The target was ferrous iron transport protein A from Pasteurellaceae, a small protein associated with bacterial iron uptake, and the binder was a nanobody (VHH). Residues are numbered sequentially along each chain shown, not by an antibody scheme.

Target sequence: MQPISLLELKKGQSAVINSILHNPEFGSLDSTVTRRLRDLGFCEKTAITVIAHGFLGSPLAVRLANGAQFSLRAQEAAKIQCCRG

Starting binder sequence: QVQLQESGGGLVQAGGSLRLSCAASGSISSIGATDWDRQAPGKQRELVATIYDDGTIEYADSVKGRFTISRDNAKNTVYLQMNSLKPEDTAVYYCNAIIKERSGRKYNYWGQGTQVTVSS

Modelled complex:
Amino acid sequence: MQPISLLELKKGQSAVINSILHNPEFGSLDSTVTRRLRDLGFCEKTAITVIAHGFLGSPLAVRLANGAQFSLRAQEAAKIQCCRG
Amino acid sequence: QVQLQESGGGLVQAGGSLRLSCAASGSISSIGATDWDRQAPGKQRELVATIYDDGTIEYADSVKGRFTISRDNAKNTVYLQMNSLKPEDTAVYYCNAIIKERSGRKYNYWGQGTQVTVSS
Repeated sequence: MQPISLLELKKGQSAVINSILHNPEFGSLDSTVTRRLRDLGFCEKTAITVIAHGFLGSPLAVRLANGAQFSLRAQEAAKIQCCRG
Repeated sequence: QVQLQESGGGLVQAGGSLRLSCAASGSISSIGATDWDRQAPGKQRELVATIYDDGTIEYADSVKGRFTISRDNAKNTVYLQMNSLKPEDTAVYYCNAIIKERSGRKYNYWGQGTQVTVSS
């Protein structure tokens, strides 16, 4: 089992969230971003599906197991480590 | 359907101020966390400021002391007051809001952006 970044999933692929890592690109806001992701349901063992990749600089669209859909910043998606089953 | 509309961008001299607005409309039950982001040419989109539904506020280090985020719940509008503007603040500014729709599900929405240009 090798975790990969959510950004490495292709359109239509699913995985299970393993962890949320620190991203230095956020600086002092990193803990705020992590808190936000957890509040939205991005937690360990949660299934996630990539719906669409954004055009350069645009957000990544994802769906969680409960049907909720979000458009994540690339830097947010990079924090989410996933395992393909 | 929900829409976010940014306004208040424009051209301003260094040291000047602008106030951005992000108005939400549509089938909204409640508005959660709302962000302002910016994207300068050739760079990735950068989170600038966040206001949570409980009123907690966080800023990126690059704008602390110069930018103020606020919210008017009656108008479903979030503001970004930008003071002491610098040429490096030049970017397209986007708002993003977590919205609980009448169905009870949460989605986030992005606006189309408003250009801010700061001349030296």

The site on the target combined a helical stretch carrying F26, L29, T32, R35, R36 and L40 with a strand running from G67 to S71, followed by R73 and Q75. It offered positive charge, hydrophobic patches and exposed backbone, and the nanobody met it with its CDR loops and part of its framework.

All structures and all effects on binding were computed, not measured. Each trial made one substitution in the working design, meaning the best binder up to that point, and was compared with it.

## Trial 1: D35->W

Binder residue D35, in CDR1, formed salt bridges with target R36 and R73. The predicted affinity of the D35->W variant sank below that of the working design, and no reliable bound structure emerged. Tryptophan probably could not stand in for a short, negatively charged side chain between these arginines. D35 was retained.

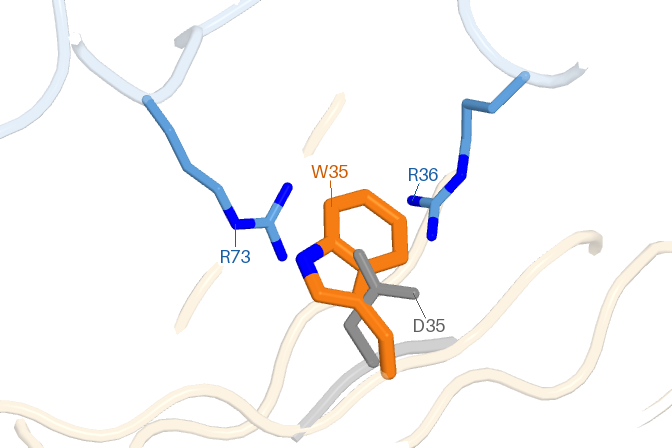
D35->W overlaid on the earlier design's pose near target R36 and R73, with the old side chain in gray, the new one in orange and target residues in blue. Dashes in these pictures mark polar contacts in a single prediction; the text follows the consensus of the predictions, so the two can differ.

## Trial 2: T56->I

T56, in the binder's CDR2, only grazed target R35. In this model, T56->I appeared to leave the binder worse at binding, and its position on the target became uncertain. Isoleucine replaces a hydroxyl with hydrocarbon, which may suit a charged neighbor poorly, but so faint a contact did not explain the result. Threonine stayed.

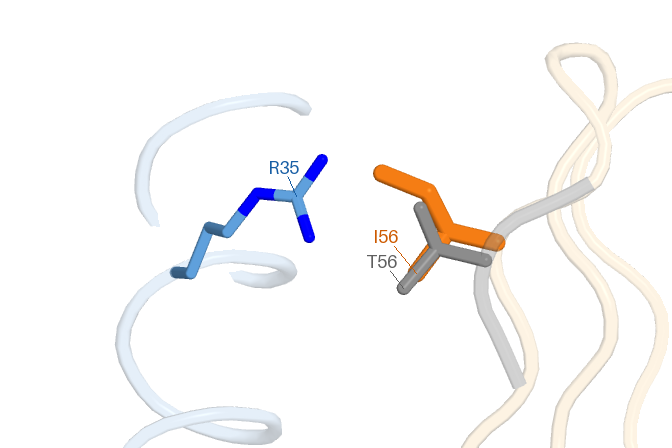
T56->I on the binder, shown with target R35.

## Trial 3: Y107->S

Y107, in the binder's CDR3, rested against target Q69. With Y107->S, predicted binding rose far above that of the working design, and the variant took its place.

Serine made only light contact with target Q69 and F70. Elsewhere, binder Y52 lost its hydrogen bond to the backbone of target T32 and its packing against R35. No added contact accounted for the gain, although removing the large ring may have let CDR3 settle more comfortably along the strand.

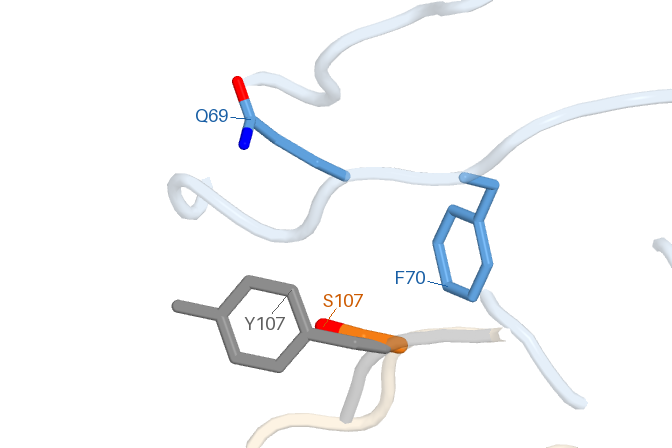
Y107->S on the binder, shown with target Q69 and F70.

## Trial 4: N108->L

N108, also in CDR3, lay against target F70 and S71 and hydrogen-bonded to the S71 backbone. Per the model, N108->L probably impaired recognition of the target severely.

The binder adopted a different pose, with leucine against target R36 and L40 and its backbone hydrogen-bonded to R73. A leucine side chain cannot form hydrogen bonds, so the original pose may have depended on the small amide's fit to the strand. N108 was kept.

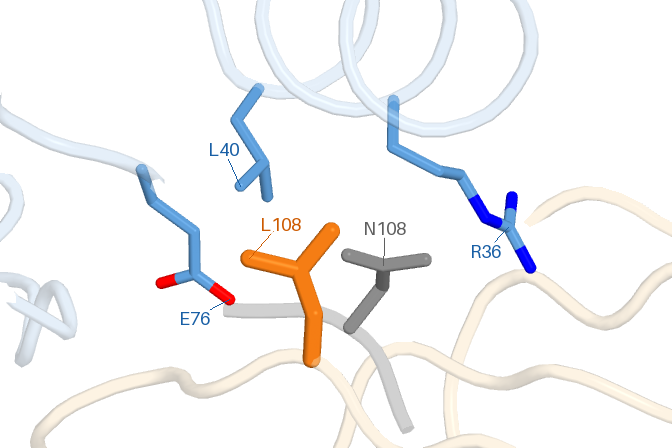
N108->L with the old binder overlaid on the new pose, shown with target R36, L40 and E76.

## Trial 5: S107->G

Binder S107 lightly touched target Q69 and F70. The S107->G variant's computed affinity fell below that of the working design.

Glycine made the same faint contacts, but binder I98 no longer packed against target R36. The extra backbone freedom of glycine may have loosened CDR3, suggesting that the position favored a small side chain over either a large ring or none at all. Serine remained.

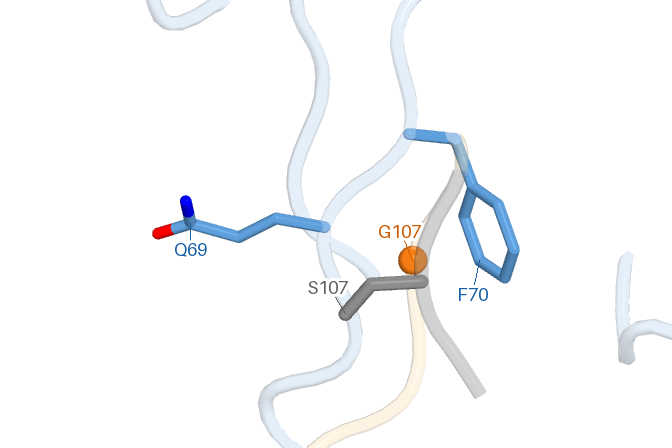
S107->G on the binder, shown with target Q69 and F70.

## Trial 6: N108->D

The next substitution put aspartate at binder N108, which packed against target F70 and S71 and bonded to the S71 backbone. In this model, N108->D appeared to make binding much weaker, and it was not adopted.

Aspartate preserved those contacts. Binder Y52 regained its hydrogen bond to the target T32 backbone, while binder R45 lost its packing against target P59. These shifts did not explain so large a loss. Aspartate has nearly the shape of asparagine but carries a charge and lacks the amide's donor group, which may be costly beside a phenyl ring and backbone carbonyls.

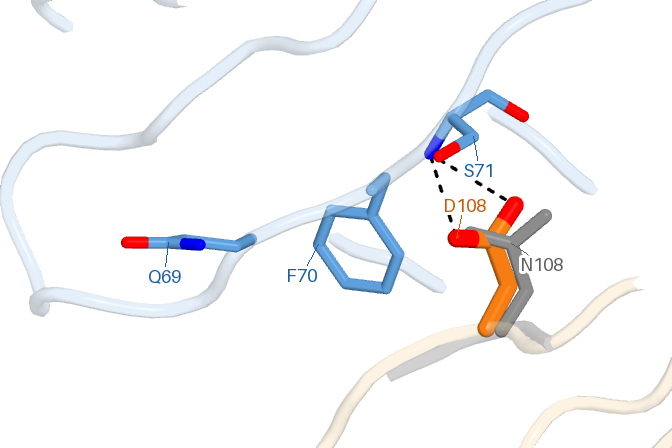
N108->D on the binder, shown with target Q69, F70 and S71.

## Trial 7: D35->Y

Tyrosine was placed at binder D35, the salt-bridge partner of target R36 and R73. D35->Y brought predicted binding far below that of the working design, and the complex could not be modelled with confidence. Although aromatic rings can stack against arginine, a bulky neutral residue apparently made a poor replacement for the compact carboxylate. The working design was unchanged.

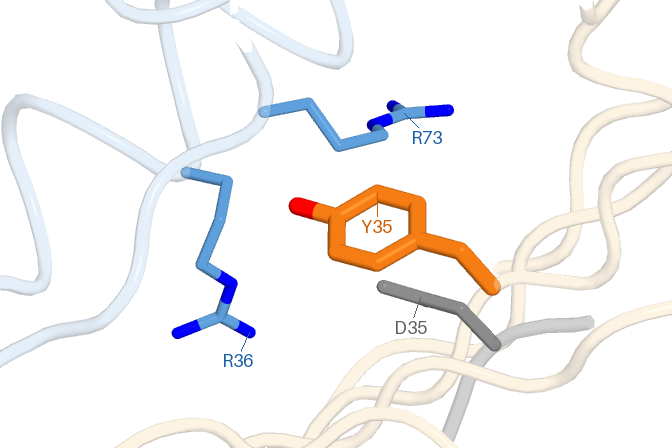
D35->Y on the binder, shown with target R36 and R73.

## Trial 8: R105->S

R105, in the binder's CDR3, lay across target G67 and A68 at the start of the strand. Per the model, R105->S probably left recognition of the target intact.

Serine had no consistent contact with the target, and the hydrogen bond from binder D61 to target S28 also disappeared. Neither that bond nor the arginine's packing therefore seemed essential. With no gain to carry forward, R105 stayed.

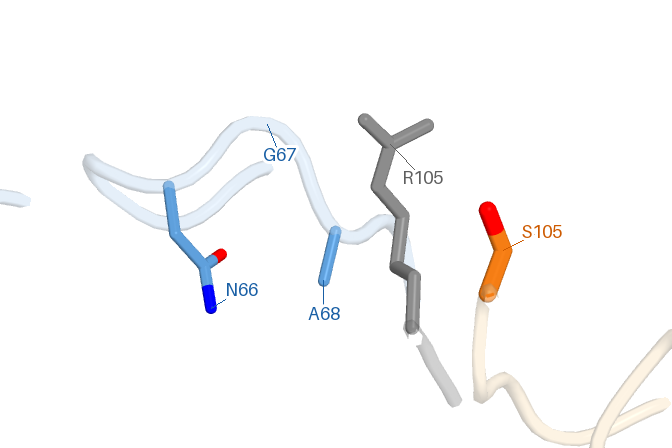
R105->S on the binder, shown with target N66, G67 and A68.

## Trial 9: N108->Y

Binder N108, with its packing on target F70 and S71 and its bond to the S71 backbone, was changed to tyrosine. The N108->Y variant's predicted affinity dropped far below that of the working design, and no dependable pose was found. The ring was probably too large for the space beside the strand, and its distant hydroxyl was unlikely to reproduce the amide's bond. The variant was set aside.

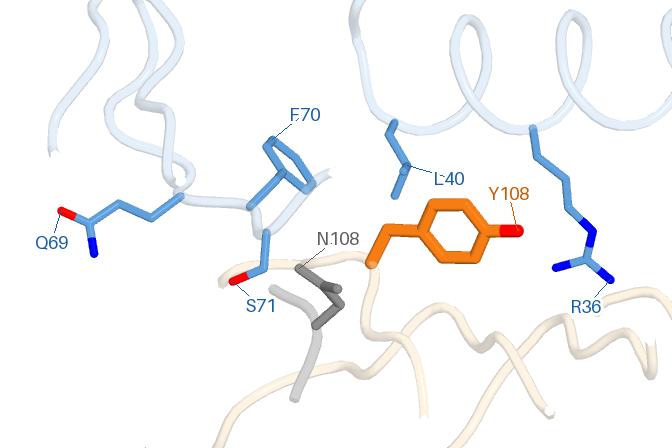
N108->Y on the binder, shown with target R36, L40, Q69, F70 and S71.

## Trial 10: R105->Q

Glutamine was tried at binder R105, which rested on target G67 and A68. In this model, R105->Q appeared to leave the binder better at binding, and the variant became the working design.

Glutamine only brushed target Q69, so the contacts did not account for the improvement. Removal of the positive charge was not a sufficient explanation either, since serine had also removed it without a predicted benefit.

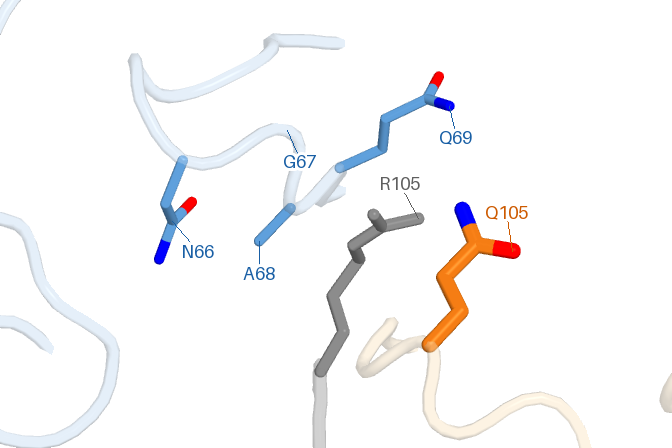
R105->Q on the binder, shown with target N66, G67, A68 and Q69.

## Trial 11: Y52->R

In the working design, Y52 of CDR2 packed against target T32 and R36 and hydrogen-bonded to R36. Y52->R raised predicted binding and was carried forward.

The new arginine sat close to target R35, a pairing of like charges that would ordinarily be unfavorable. Elsewhere, however, binder Q105 gained a hydrogen bond to the backbone of target N66 and packed against A68. The benefit may thus have been indirect, arising from a small adjustment that seated CDR3 better.

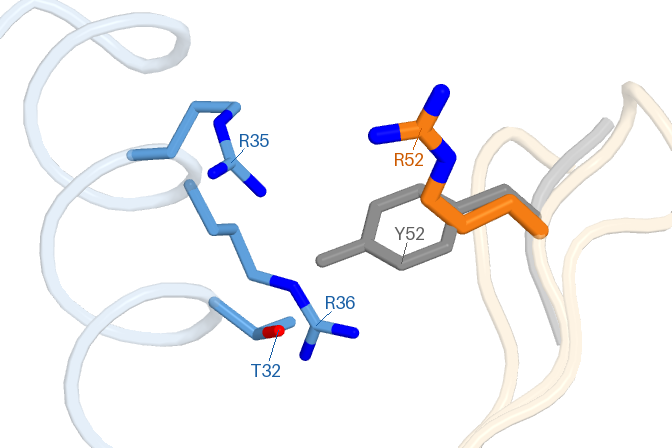
Y52->R on the binder, shown with target T32, R35 and R36.

## Trial 12: Q105->K

Binder Q105 now bonded to the target N66 backbone and lay against A68. Per the model, Q105->K probably left recognition of the target about the same.

Lysine made no lasting contact. Binder S107 gained a hydrogen bond to the backbone of target Q69, while binder D61 lost its bond to target S28. Gains and losses may have offset each other, and the glutamine's contacts appeared replaceable. Q105 remained in the working design.

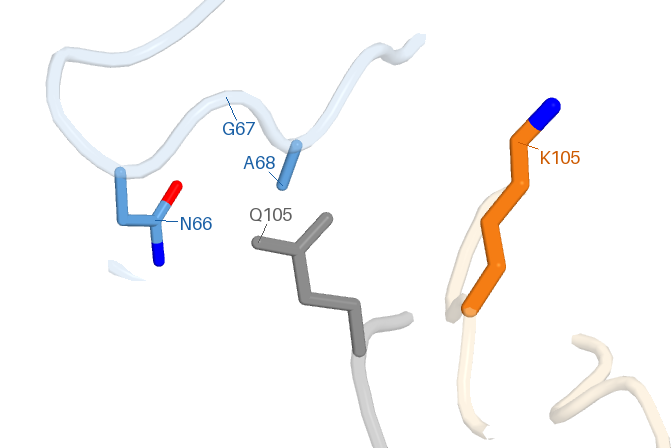
Q105->K on the binder, shown with target N66, G67 and A68.

## Trial 13: D35->A

Binder D35, still paired with target R36 and R73, was shortened to alanine. The D35->A variant's computed affinity sank far below that of the working design, with no trustworthy placement on the target. Because alanine adds no bulk, crowding could not be the whole explanation at this position, and the carboxylate itself was probably needed. The substitution was dropped.

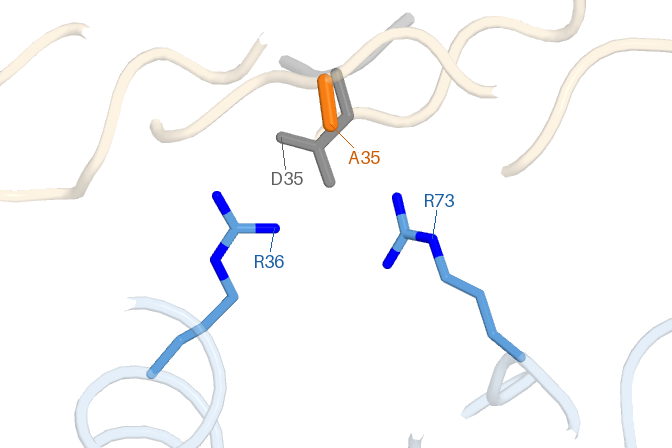
D35->A overlaid on the earlier design's pose, shown with target R36 and R73.

## Trial 14: D35->E

Glutamate, one methylene longer, replaced binder D35 in its position between target R36 and R73. In this model, D35->E appeared to leave the binder much worse at binding.

The salt bridges persisted, but the carboxylate now also lay near the negatively charged target E76. That repulsion, perhaps with strain from fitting a longer chain, suggested that the placement of the charge mattered along with its sign. Aspartate was retained.

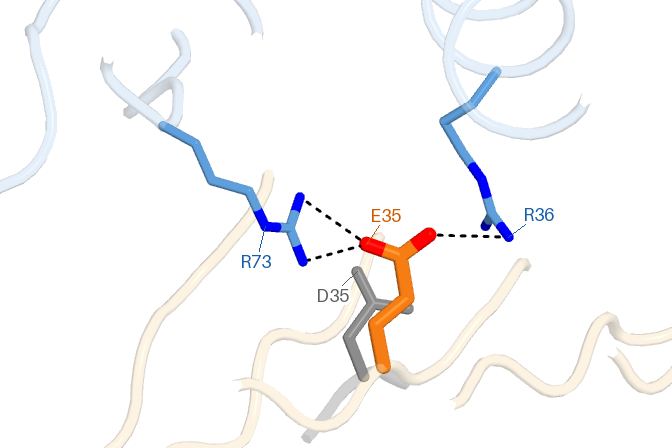
D35->E on the binder, shown with target R36 and R73.

## Trial 15: N108->H

Histidine was introduced at binder N108, which sat against target F70 and S71 and bonded to the S71 backbone. With N108->H, predicted binding was down sharply relative to the working design, and the pose was unresolved. Histidine can donate and accept hydrogen bonds, but its ring probably could not match the size and geometry of the amide. Asparagine stayed.

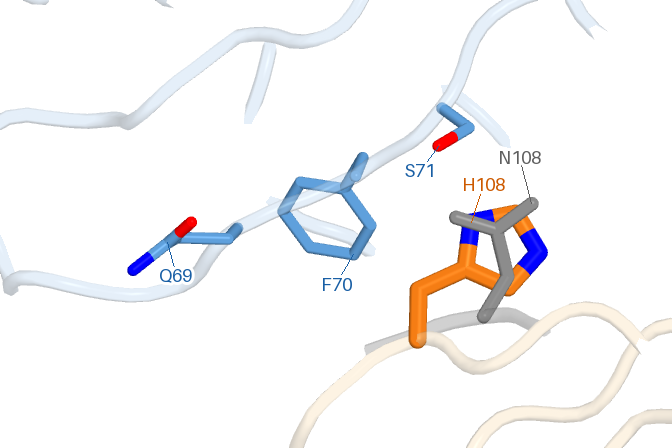
N108->H on the binder, shown with target Q69, F70 and S71.

## Trial 16: D35->N

Binder D35, salt-bridged to target R36 and R73, was exchanged for its neutral amide counterpart. Per the model, D35->N probably impaired recognition of the target greatly, and no convincing complex was obtained. Asparagine keeps almost the same size and shape, so the loss pointed to a need for the negative charge. The working design stood.

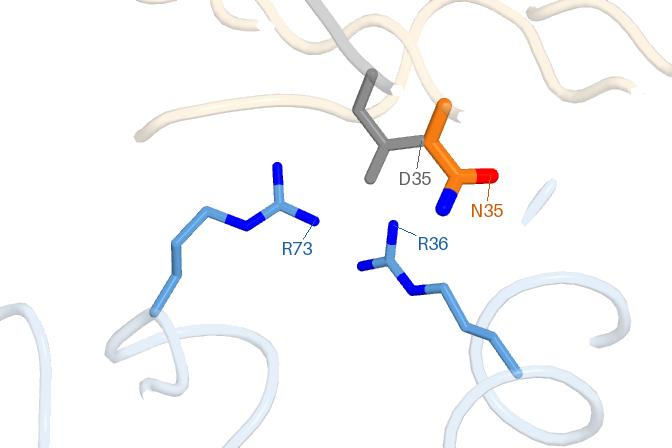
D35->N on the binder, shown with target R36 and R73.

## The final design

The best design overall was the one from trial 11, carrying Y107->S, R105->Q and Y52->R. It was predicted to bind far better than the starting nanobody, and its interface was modelled with confidence.

Final binder sequence: QVQLQESGGGLVQAGGSLRLSCAASGSISSIGATDWDRQAPGKQRELVATIRDDGTIEYADSVKGRFTISRDNAKNTVYLQMNSLKPEDTAVYYCNAIIKERSGQKSNYWGQGTQVTVSS

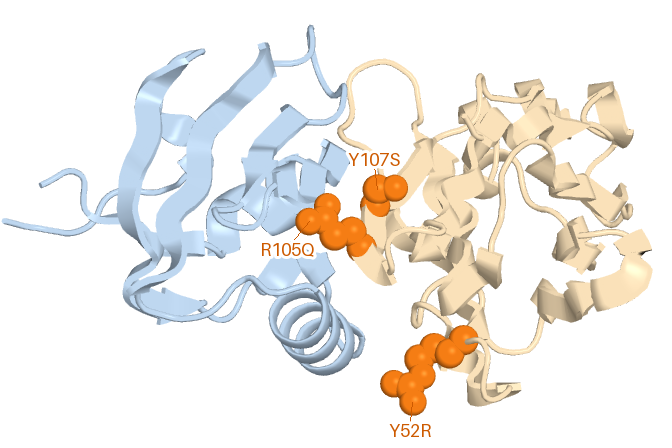
The final complex, with the target in pale blue, the binder in pale orange and the side chains that differ from the start as orange spheres.

## What the predictions favored

The predictions favored a short acidic side chain at binder position 35, paired with target R36 and R73, and a small neutral amide at position 108, bonded to the target S71 backbone. Every replacement tried at either position lowered predicted binding, including the closest chemical relatives.

Around these anchors, binder D37 formed a salt bridge with target R73, and W110 packed against P59 and R73 while bonding to the S71 backbone. Binder L47 covered target F26 and L29, I98 lay against R36 and L40, and K106 against L40 and F70. These positions were not varied, so their importance was inferred from the structure alone.

The predicted gains came from positions around the anchors. Serine was preferred at 107, arginine at 52 despite the nearby target R35, and glutamine at 105, although that position was tolerant and lysine did about as well. The predictions argued against neutralizing or lengthening D35, placing a charge, a ring or a hydrophobic chain at 108, using tyrosine or glycine at 107, and putting isoleucine at 56.